# An antibody against the strands of an Hsp20 protein

An exposed isoleucine, lying between a valine and a glutamate on a β-strand, marks this site on an Hsp20/alpha crystallin family protein from Chloroflexota. The binder is an antibody Fv, with residues numbered sequentially along each chain. All structures and binding outcomes here are computed predictions, and none comes from an experiment.

Target sequence: MIRSTRTHRPPTDVIELADKILVLVEIAGMQTEDLNISLHEKRLTISGRRKKPEHHQAAYHQLEIGFGDFKVELDLPWTIEKDDVTATYEAGLLAVELPRKTSRTIPIVDVSGDA

Starting design: VH: EVQLVESGGGLVQPGGSLRLSCAASGFTRRVQDYHWVRQAPGKGLEWVAYILTFGNYIYYADSVKGRFTISADTSKNTAYLQMNSLRAEDTAVYYCARSNLGQIGAALSLAYWGQGTLVTVSS VL: DIQMTQSPSSLSASVGDRVTITCRASQSIDNYLAWYQQKPGKAPKLLIYSADKLESGVPSRFSGSRSGTDFTLTISSLQPEDFATYYCQQVGKNYLWTFGQGTKVEIK

The predicted pose of the binder on its target:
């Protein structure tokens, strides 16, 4: 279920595939170090904040409680390992790839028929 | 209003080729999915091909692998099905379809359909 | 490959009848199943996605359910516009989409 409960939210597509979920966020004007992707159990959080030049110029800006320029929160249908998550950012599109958690026994299947 | 319109069907001899087009309108997302589904006269539905315009996900039914090629031009909101080495059993109405991207569960189901274009493969 | 077996192949019913159509998957497909309605000369129409979720604009007399690999489409009170052919489809499991053979619902 796609749902943002907290902040402004850029256009976000959630695409289910057999072995993964793709989360596509349209967010322009960011660099990769400006983006944060965190995952806690089934909660995926994608956020971004522009890098600030100096923090002593406005000291109480440093008291902001983790809010960025944008935030996307999604409840995933299964638990995903952080090490399995990949992301790319190109031409204003952030693509987060979330492999489907495999909990089944690996069967002997006819995968050669898919070629 | 969303709409899918297929074109390019017709009569062709066995071994021949045809190219089908699916023109989409009313969709606003950068990433697009397309399916081709066919239905032989008096028969049931048969899924043919899938393309997602992100990540190069392209898949075919075994019955058409190596003969059919799905492609998309996102700038024109159009998908194509290039059909080569056509056989009599490829005779069908060919539908273009799309899902509801952006909704888990619904992204895999065919929510939007065109009206179909007839392909007849006959001597 | 995943096979989808529908039953019955056809049935006759009267307006007001409760109609049940079943679809069995040859292996687990979780809730990756859709139901479609198709009238003669028309494109199919999505009724149910994720096995039991009603597509927007579809009347509430349609419902879907799942028990393991058995899936059921129910029409609680058949209306004249419901005479059509119904298809189940496993959706996207192993990057394939597979239809059942269809069930024709005819007026008695």
């Amino acid at each position: 279920m796609i749902r943002s409960t907290r902040t402004h939210r850029p256009p976000t597509d959630v695409i289910e595939l057999a072995d993964k979920i793709l989360v596509l966020v349209e967010i322009a004007g960011m660099q990769t170090e400006d983006l944060n992707i965190s995952l806690h159990e089934k909660r995926l959080t994608i956020s971004g904040r522009r890098k600030k030049p100096e923090h002593h110029q406005a000291a109480y800006h440093q008291l902001e409680i983790g809010f960025g320029d944008f935030k996307v929160e999604l409840d995933l249908p299964w638990t995903i390992e952080k090490d399995d998550v990949t992301a790319t950012y190109e031409a204003g599109l952030l693509a987060v790839e979330l492999p489907r958690k495999t909990s089944r026994t690996i069967p002997i299947v006819d995968v050669s028929g898919d070629a | 209003e969303v709409q899918l319109v297929e074109s390019g069907g017709g009569l062709v001899q066995p071994g021949g080729s045809l190219r089908l087009s699916c023109a989409a309108s009313g969709f606003t997302r950068r990433v697009q999915d397309y399916h081709w589904v066919r239905q032989a006269p008096g028969k049931g539905l048969e899924w043919v091909a899938y393309i997602l315009t992100f990540g190069n996900y392209i898949y075919y039914a075994d019955s058409v692998k190596g003969r059919f090629t799905i492609s998309a031009d996102t700038s024109k909101n159009t998908a194509y099905l290039q059909m080569n080495s056509l056989r009599a059993e490829d005779t069908a109405v060919y539908y273009c379809a799309r899902s509801n991207l952006g909704q888990i569960g619904a992204a895999l189901s065919l929510a939007y359909w065109g009206q179909g274009t007839l392909v007849t493969v006959s001597s | 490959d995943i096979q989808m077996t529908q039953s019955p192949s056809s049935l006759s019913a009267s307006v007001g009848d409760r109609v049940t159509i079943t679809c069995r998957a040859s292996q687990s497909i979780d809730n990756y199943l859709a139901w479609y309605q198709q009238k003669p000369g028309k494109a199919p129409k999505l009724l149910i996605y994720s096995a039991d979720k009603l597509e927007s604009g579809v009347p509430s007399r349609f419902s879907g359910s799942r028990s393991g690999t058995d899936f059921t489409l129910t029409i609680s009170s058949l209306q004249p516009e419901d005479f059509a052919t119904y298809y189940c489809q496993q959706v996207g499991k192993n990057y394939l989409w597979t239809f059942g053979q269809g069930t024709k619902v005819e007026i008695k």

Each mutant is made from the best design so far and compared with it.

## CDR-H1 and CDR-H2

Q: Heavy Arg30 lies against target Glu26 and hydrogen-bonds to the backbone of target Ala91. What does heavy p.Arg30Phe do?

A: The mutant is inferior by the score, and its placement is uncertain. Phenylalanine has neither a positive charge nor a side-chain donor, so it probably suits this polar spot poorly.

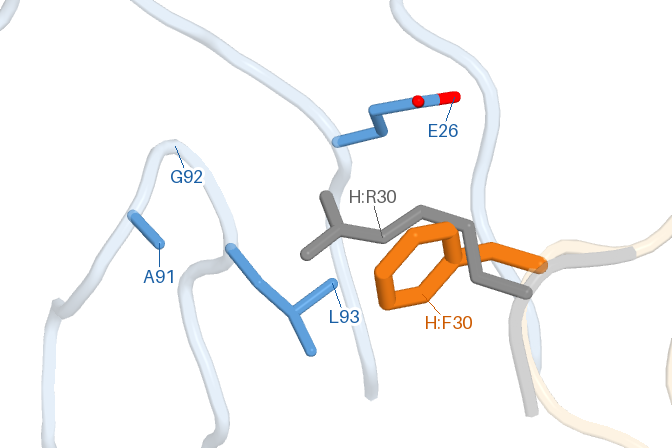
Heavy p.Arg30Phe near target Glu26 and Ala91, with the old side chain gray, the new one orange and target residues blue. These views use one predicted model apiece and draw its polar contacts as dashes; the description keeps to bonds found in a majority of the models.

Q: Heavy Leu52 rests on target Ile15. How does heavy p.Leu52Ala fare?

A: It is far inferior by the score, with no reliable binding geometry. Alanine is probably too short to maintain the hydrophobic contact.

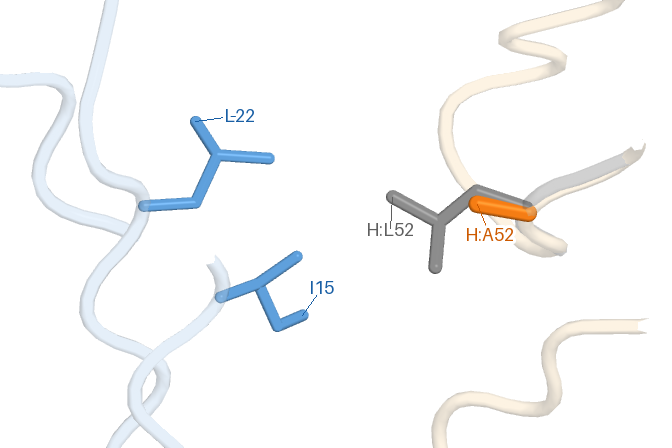
Heavy p.Leu52Ala, overlaid on the earlier pose, with target Ile15 and Leu22.

## CDR-L3 and the heavy-chain loops

Q: What about light p.Leu96Arg, where the leucine has no lasting target contact?

A: The two designs are about level. Arginine finds no steady partner either, which may explain why its charge matters little.

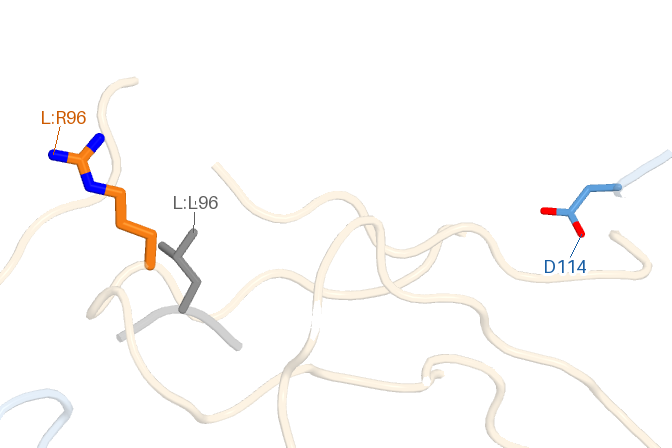
Light p.Leu96Arg with target Asp114.

Q: Light Gly92 only grazes target Ala18. What follows from light p.Gly92Gln?

A: The score is essentially unchanged. Glutamine also just brushes Ala18. Target Arg100 loses both its salt bridge to light Asp30 and its proximity to the like-charged light Lys93, effects that may offset each other.

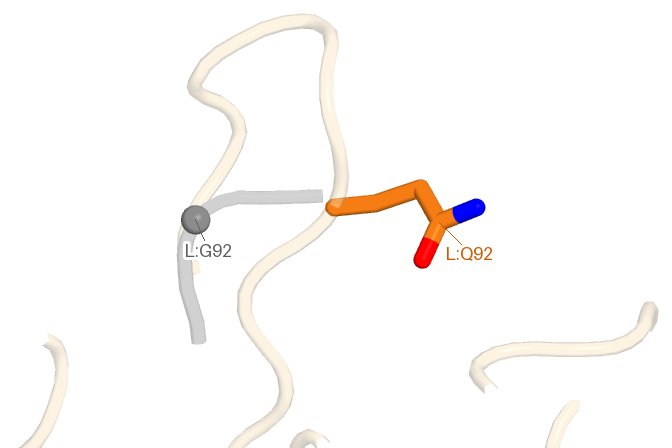
Light p.Gly92Gln, with the old binder overlaid on the new pose and no target residue close enough to draw.

Q: Heavy Arg30 meets target Glu26 and Ala91, heavy Tyr57 touches target Leu17 and hydrogen-bonds to Lys20, and heavy Ala107 skims target Val14 and Glu16. How does heavy p.Arg30Tyr/p.Tyr57Glu/p.Ala107Pro compare?

A: By the score it is inferior, and it cannot be placed with confidence. Losing the arginine, losing the ring beside Leu17 or stiffening CDR-H3 with proline could each contribute.

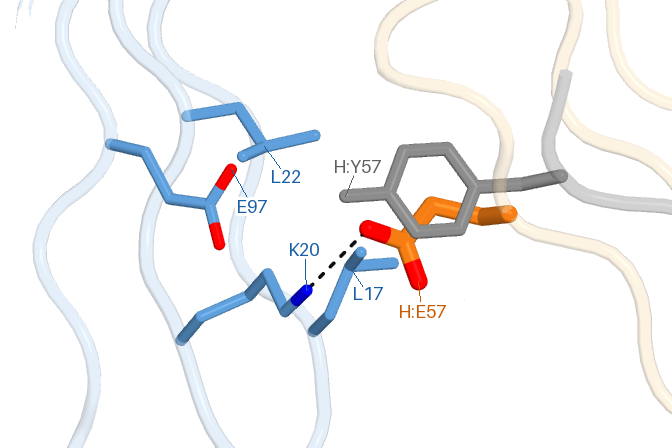
Heavy p.Tyr57Glu with target Leu17, Lys20, Leu22 and Glu97.

Q: Heavy Gln103 has no steady target partner, and light Lys93 sits near target Arg100. What if both change along with heavy Arg30, the partner of target Glu26 and Ala91, in heavy p.Arg30Tyr/p.Gln103Trp/light p.Lys93Trp?

A: This mutant is inferior by the score, with an unsettled pose. The missing arginine is a plausible cause, though the two bulky tryptophans may share responsibility.

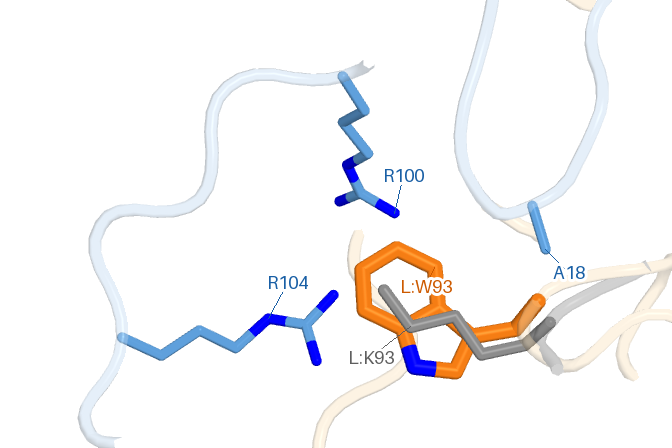
Light p.Lys93Trp, overlaid on the earlier pose, with target Ala18, Arg100 and Arg104.

Q: Light Asn94 makes glancing contact with target Ala18. Does light p.Asn94Asp matter?

A: The result is roughly a tie. Aspartate has no persistent target contact, suggesting a peripheral position. The starting design remains the best design so far.

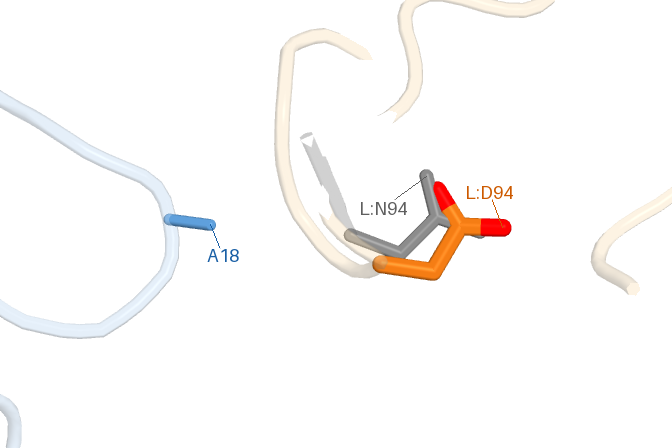
Light p.Asn94Asp with target Ala18.

## CDR-H3 and its surroundings

Q: Heavy Ala107 sits just within reach of target Val14 and Glu16. What comes of heavy p.Ala107Ser?

A: The mutant is superior by the score and becomes the best design so far. Serine hydrogen-bonds to the backbone of Val14. Its hydroxyl likely satisfies an exposed polar group on the strand while adding little bulk.

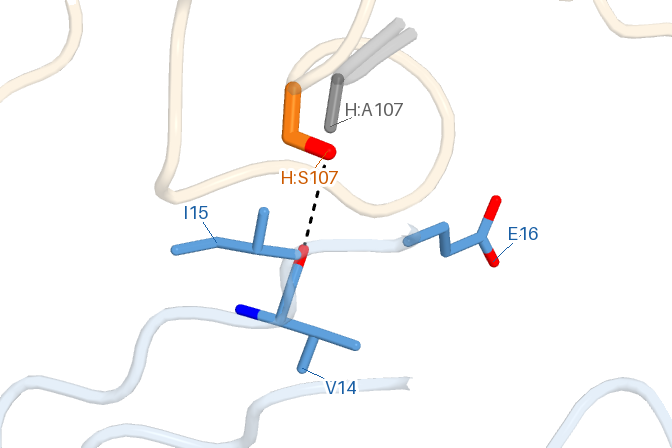
Heavy p.Ala107Ser with target Val14, Ile15 and Glu16.

Q: Heavy Ser107 now bonds to target Val14, light Tyr32 touches target Trp78 and hydrogen-bonds to Arg100, and light Lys93 is near that same arginine. How does heavy p.Ser107Thr/light p.Tyr32Leu/p.Lys93Leu fare?

A: It proves inferior by the score. Heavy Thr107 touches target Ile15 and bonds to the Glu16 backbone, light Leu32 meets target Arg100 without a hydrogen bond, and light Leu93 grazes target Ala18. Heavy Gly102 gains a backbone bond to target Val14, while heavy Arg30 loses one to target Glu26. These and other shifts suggest a rearranged interface, with no single replacement clearly responsible.

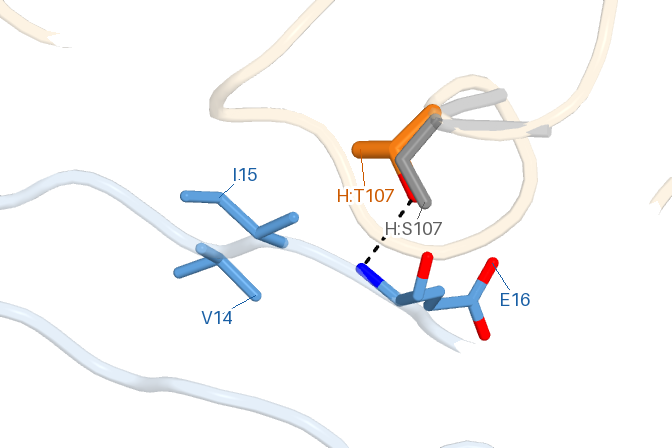
Heavy p.Ser107Thr with target Val14, Ile15 and Glu16, the old binder overlaid on the new pose.

Q: Heavy Leu110 makes no regular contact with the target. What does heavy p.Leu110Met do?

A: Superior by the score, it joins heavy Ser107 in the best design so far. Methionine has no steady target contact either, so the contacts do not explain the gain.

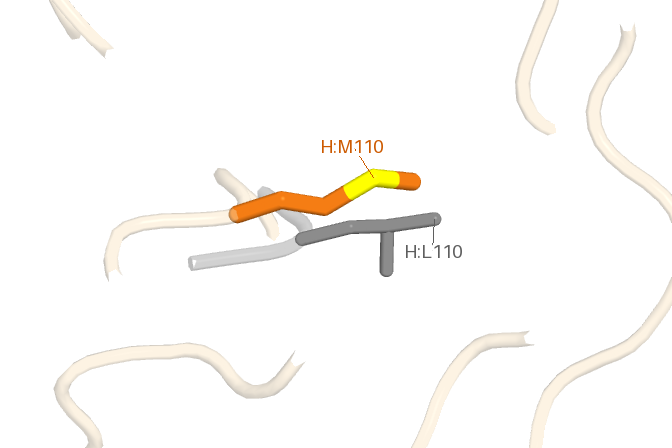
Heavy p.Leu110Met, with no target residue near enough to draw.

Q: Heavy Ile104 leans on target Val14. What happens with its isomer, in heavy p.Ile104Leu?

A: The mutant is inferior by the score, although leucine touches both Val14 and target Glu16. Isoleucine's branching close to the backbone may fit the loop better.

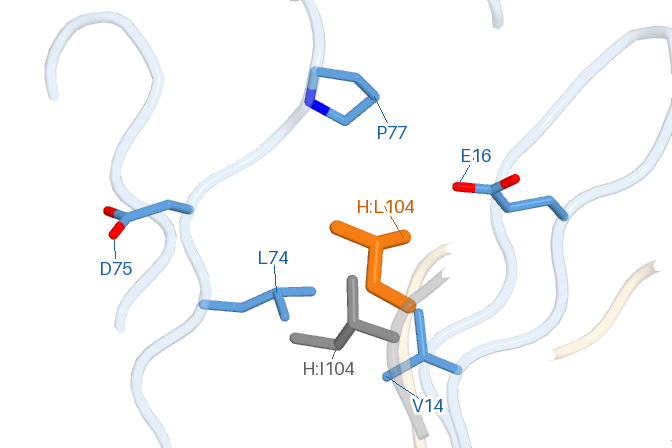
Heavy p.Ile104Leu with target Val14, Glu16, Leu74, Asp75 and Pro77.

Q: Heavy Arg30 bonds to target Glu26 and Ala91, the heavy Gly105 backbone bonds to target Glu16, and light Tyr95 lies over target Ala18 and Asp19. What of heavy p.Arg30Ala/p.Gly105Lys/light p.Tyr95His?

A: By the score it is far inferior, and no dependable pose emerges. Separate parts of the interface are disturbed together, so the loss cannot be assigned to one.

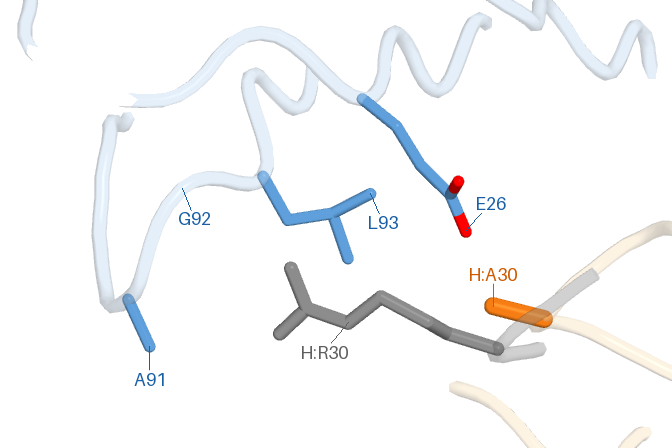
Heavy p.Arg30Ala with target Glu26, Ala91, Gly92 and Leu93.

Q: What does heavy p.Gly105Lys do alone, at the glycine whose backbone bonds to target Glu16?

A: It is inferior by the score, though less severely than the triple mutant. Lysine touches target Pro77 rather than pairing with Glu16, and the backbone bond is gone. That bond may need a loop shape that glycine adopts most easily.

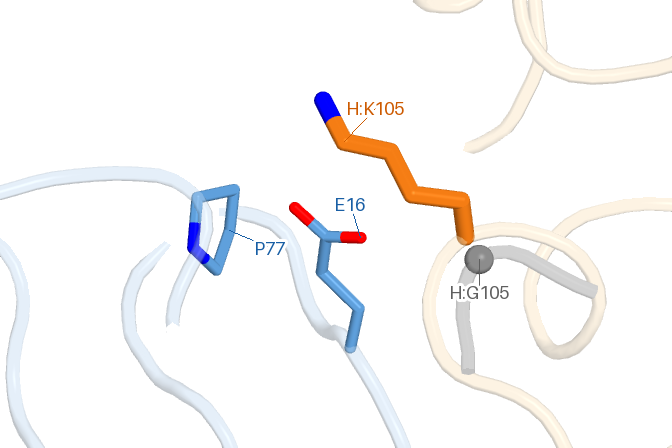
Heavy p.Gly105Lys with target Glu16 and Pro77.

## The hydrophobic patch and the neighbouring strand

Q: Heavy Phe54 covers target Leu22, Leu24, Leu93 and Ala95, while heavy Ser109 and light Asn31 have no stable target contacts. How does heavy p.Phe54Tyr/p.Ser109Gly/light p.Asn31Asp compare?

A: It is superior by the score, and all three replacements are carried forward. Heavy Tyr54 keeps those contacts except Leu93 and hydrogen-bonds to target Glu97. Heavy Gly109 has no steady partner, and light Asp31 lies near the like-charged target Glu16. Light Tyr32 and Tyr95 gain contact with target Leu17, while heavy Ser107 loses its bond to target Val14. A hydroxyl reaching the patch's polar rim is a plausible benefit, but it is not tested alone.

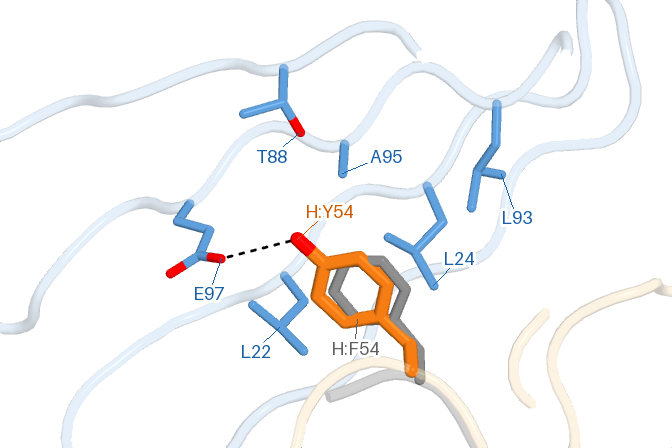
Heavy p.Phe54Tyr with target Leu22, Leu24, Leu93, Ala95 and Glu97.

Q: Heavy Leu52 touches target Ile15, heavy Tyr54 spans the patch to target Glu97, and light Tyr95 covers target Leu17 to Asp19, bonding to the aspartate. What follows from heavy p.Leu52Ile/p.Tyr54Asn/light p.Tyr95Lys?

A: The mutant is far inferior by the score, and its position on the target is unresolved. Removing two aromatic rings probably costs much hydrophobic contact, though the altered branching at heavy 52 could also matter.

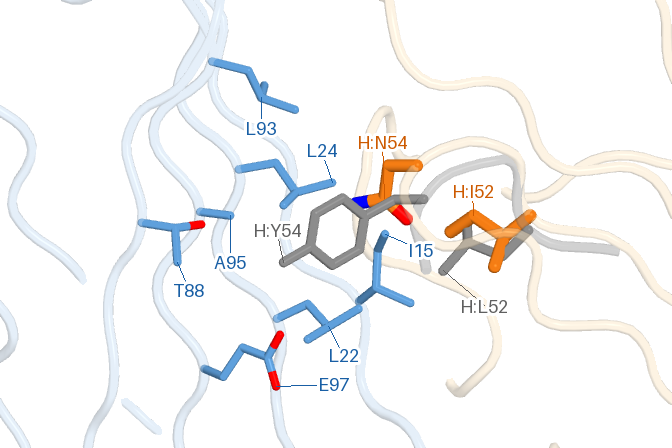
Heavy p.Tyr54Asn/p.Leu52Ile, overlaid on the earlier pose, with target Ile15, Leu22, Leu24 and Glu97.

Q: Heavy Gly105 still bonds through its backbone to target Glu16. What does adding a methyl group do, in heavy p.Gly105Ala?

A: The result is far inferior by the score. Alanine only brushes Glu16, heavy Leu101 loses its backbone bond to target Val14, and light Tyr32 lets go of target Leu17. Since small alanine and long lysine both lose the Glu16 bond, glycine's backbone freedom seems to matter more than side-chain size.

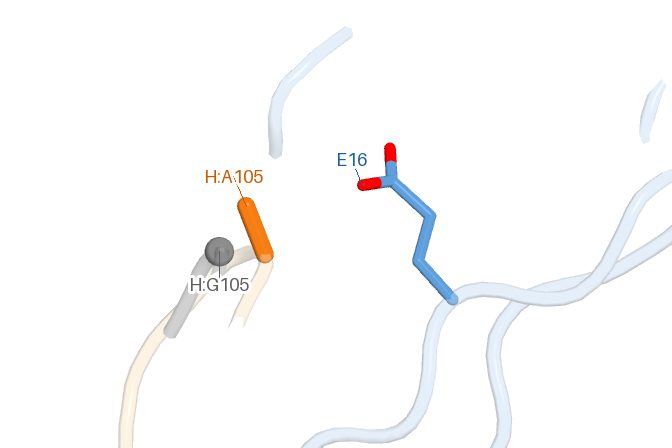
Heavy p.Gly105Ala with target Glu16.

## The whole interface

The best design overall carries heavy p.Phe54Tyr/p.Ala107Ser/p.Ser109Gly/p.Leu110Met/light p.Asn31Asp. It is far superior to the start by the score, and its interface is predicted with confidence.

Final design: VH: EVQLVESGGGLVQPGGSLRLSCAASGFTRRVQDYHWVRQAPGKGLEWVAYILTYGNYIYYADSVKGRFTISADTSKNTAYLQMNSLRAEDTAVYYCARSNLGQIGASLGMAYWGQGTLVTVSS VL: DIQMTQSPSSLSASVGDRVTITCRASQSIDDYLAWYQQKPGKAPKLLIYSADKLESGVPSRFSGSRSGTDFTLTISSLQPEDFATYYCQQVGKNYLWTFGQGTKVEIK

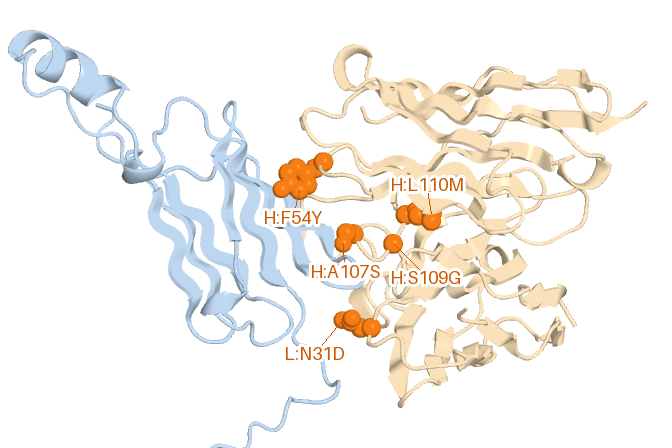
The final complex, with the target pale blue, the binder pale orange and side chains that differ from the start as orange spheres.

The predictions favor a CDR-H3 that follows the target strand from Val14 to Glu16, with glycine at heavy 105, isoleucine at 104 and a small hydroxyl at 107. In the final model, heavy Ser107 bonds to the Glu16 backbone and heavy Leu101 to the Val14 backbone.

Beside that strand, they favor leucine at heavy 52 against target Ile15, and an aromatic ring at heavy 54 over target Leu22, Leu24 and Ala95. Arginine is preferred at heavy 30, next to target Glu26 and Ala91. Heavy Tyr57, light Tyr32 and light Tyr95 surround target Leu17, although they are replaced only in combinations. Salt bridges from heavy Arg29 to target Asp13 and from light Asp30 to target Arg100 complete the modelled interface.

Light 92, 94 and 96 tolerate the replacements tried, without gain. The predictions argue against adding a side chain at heavy 105, shortening heavy Leu52, giving up heavy Arg30 or stripping the tyrosines from the interface.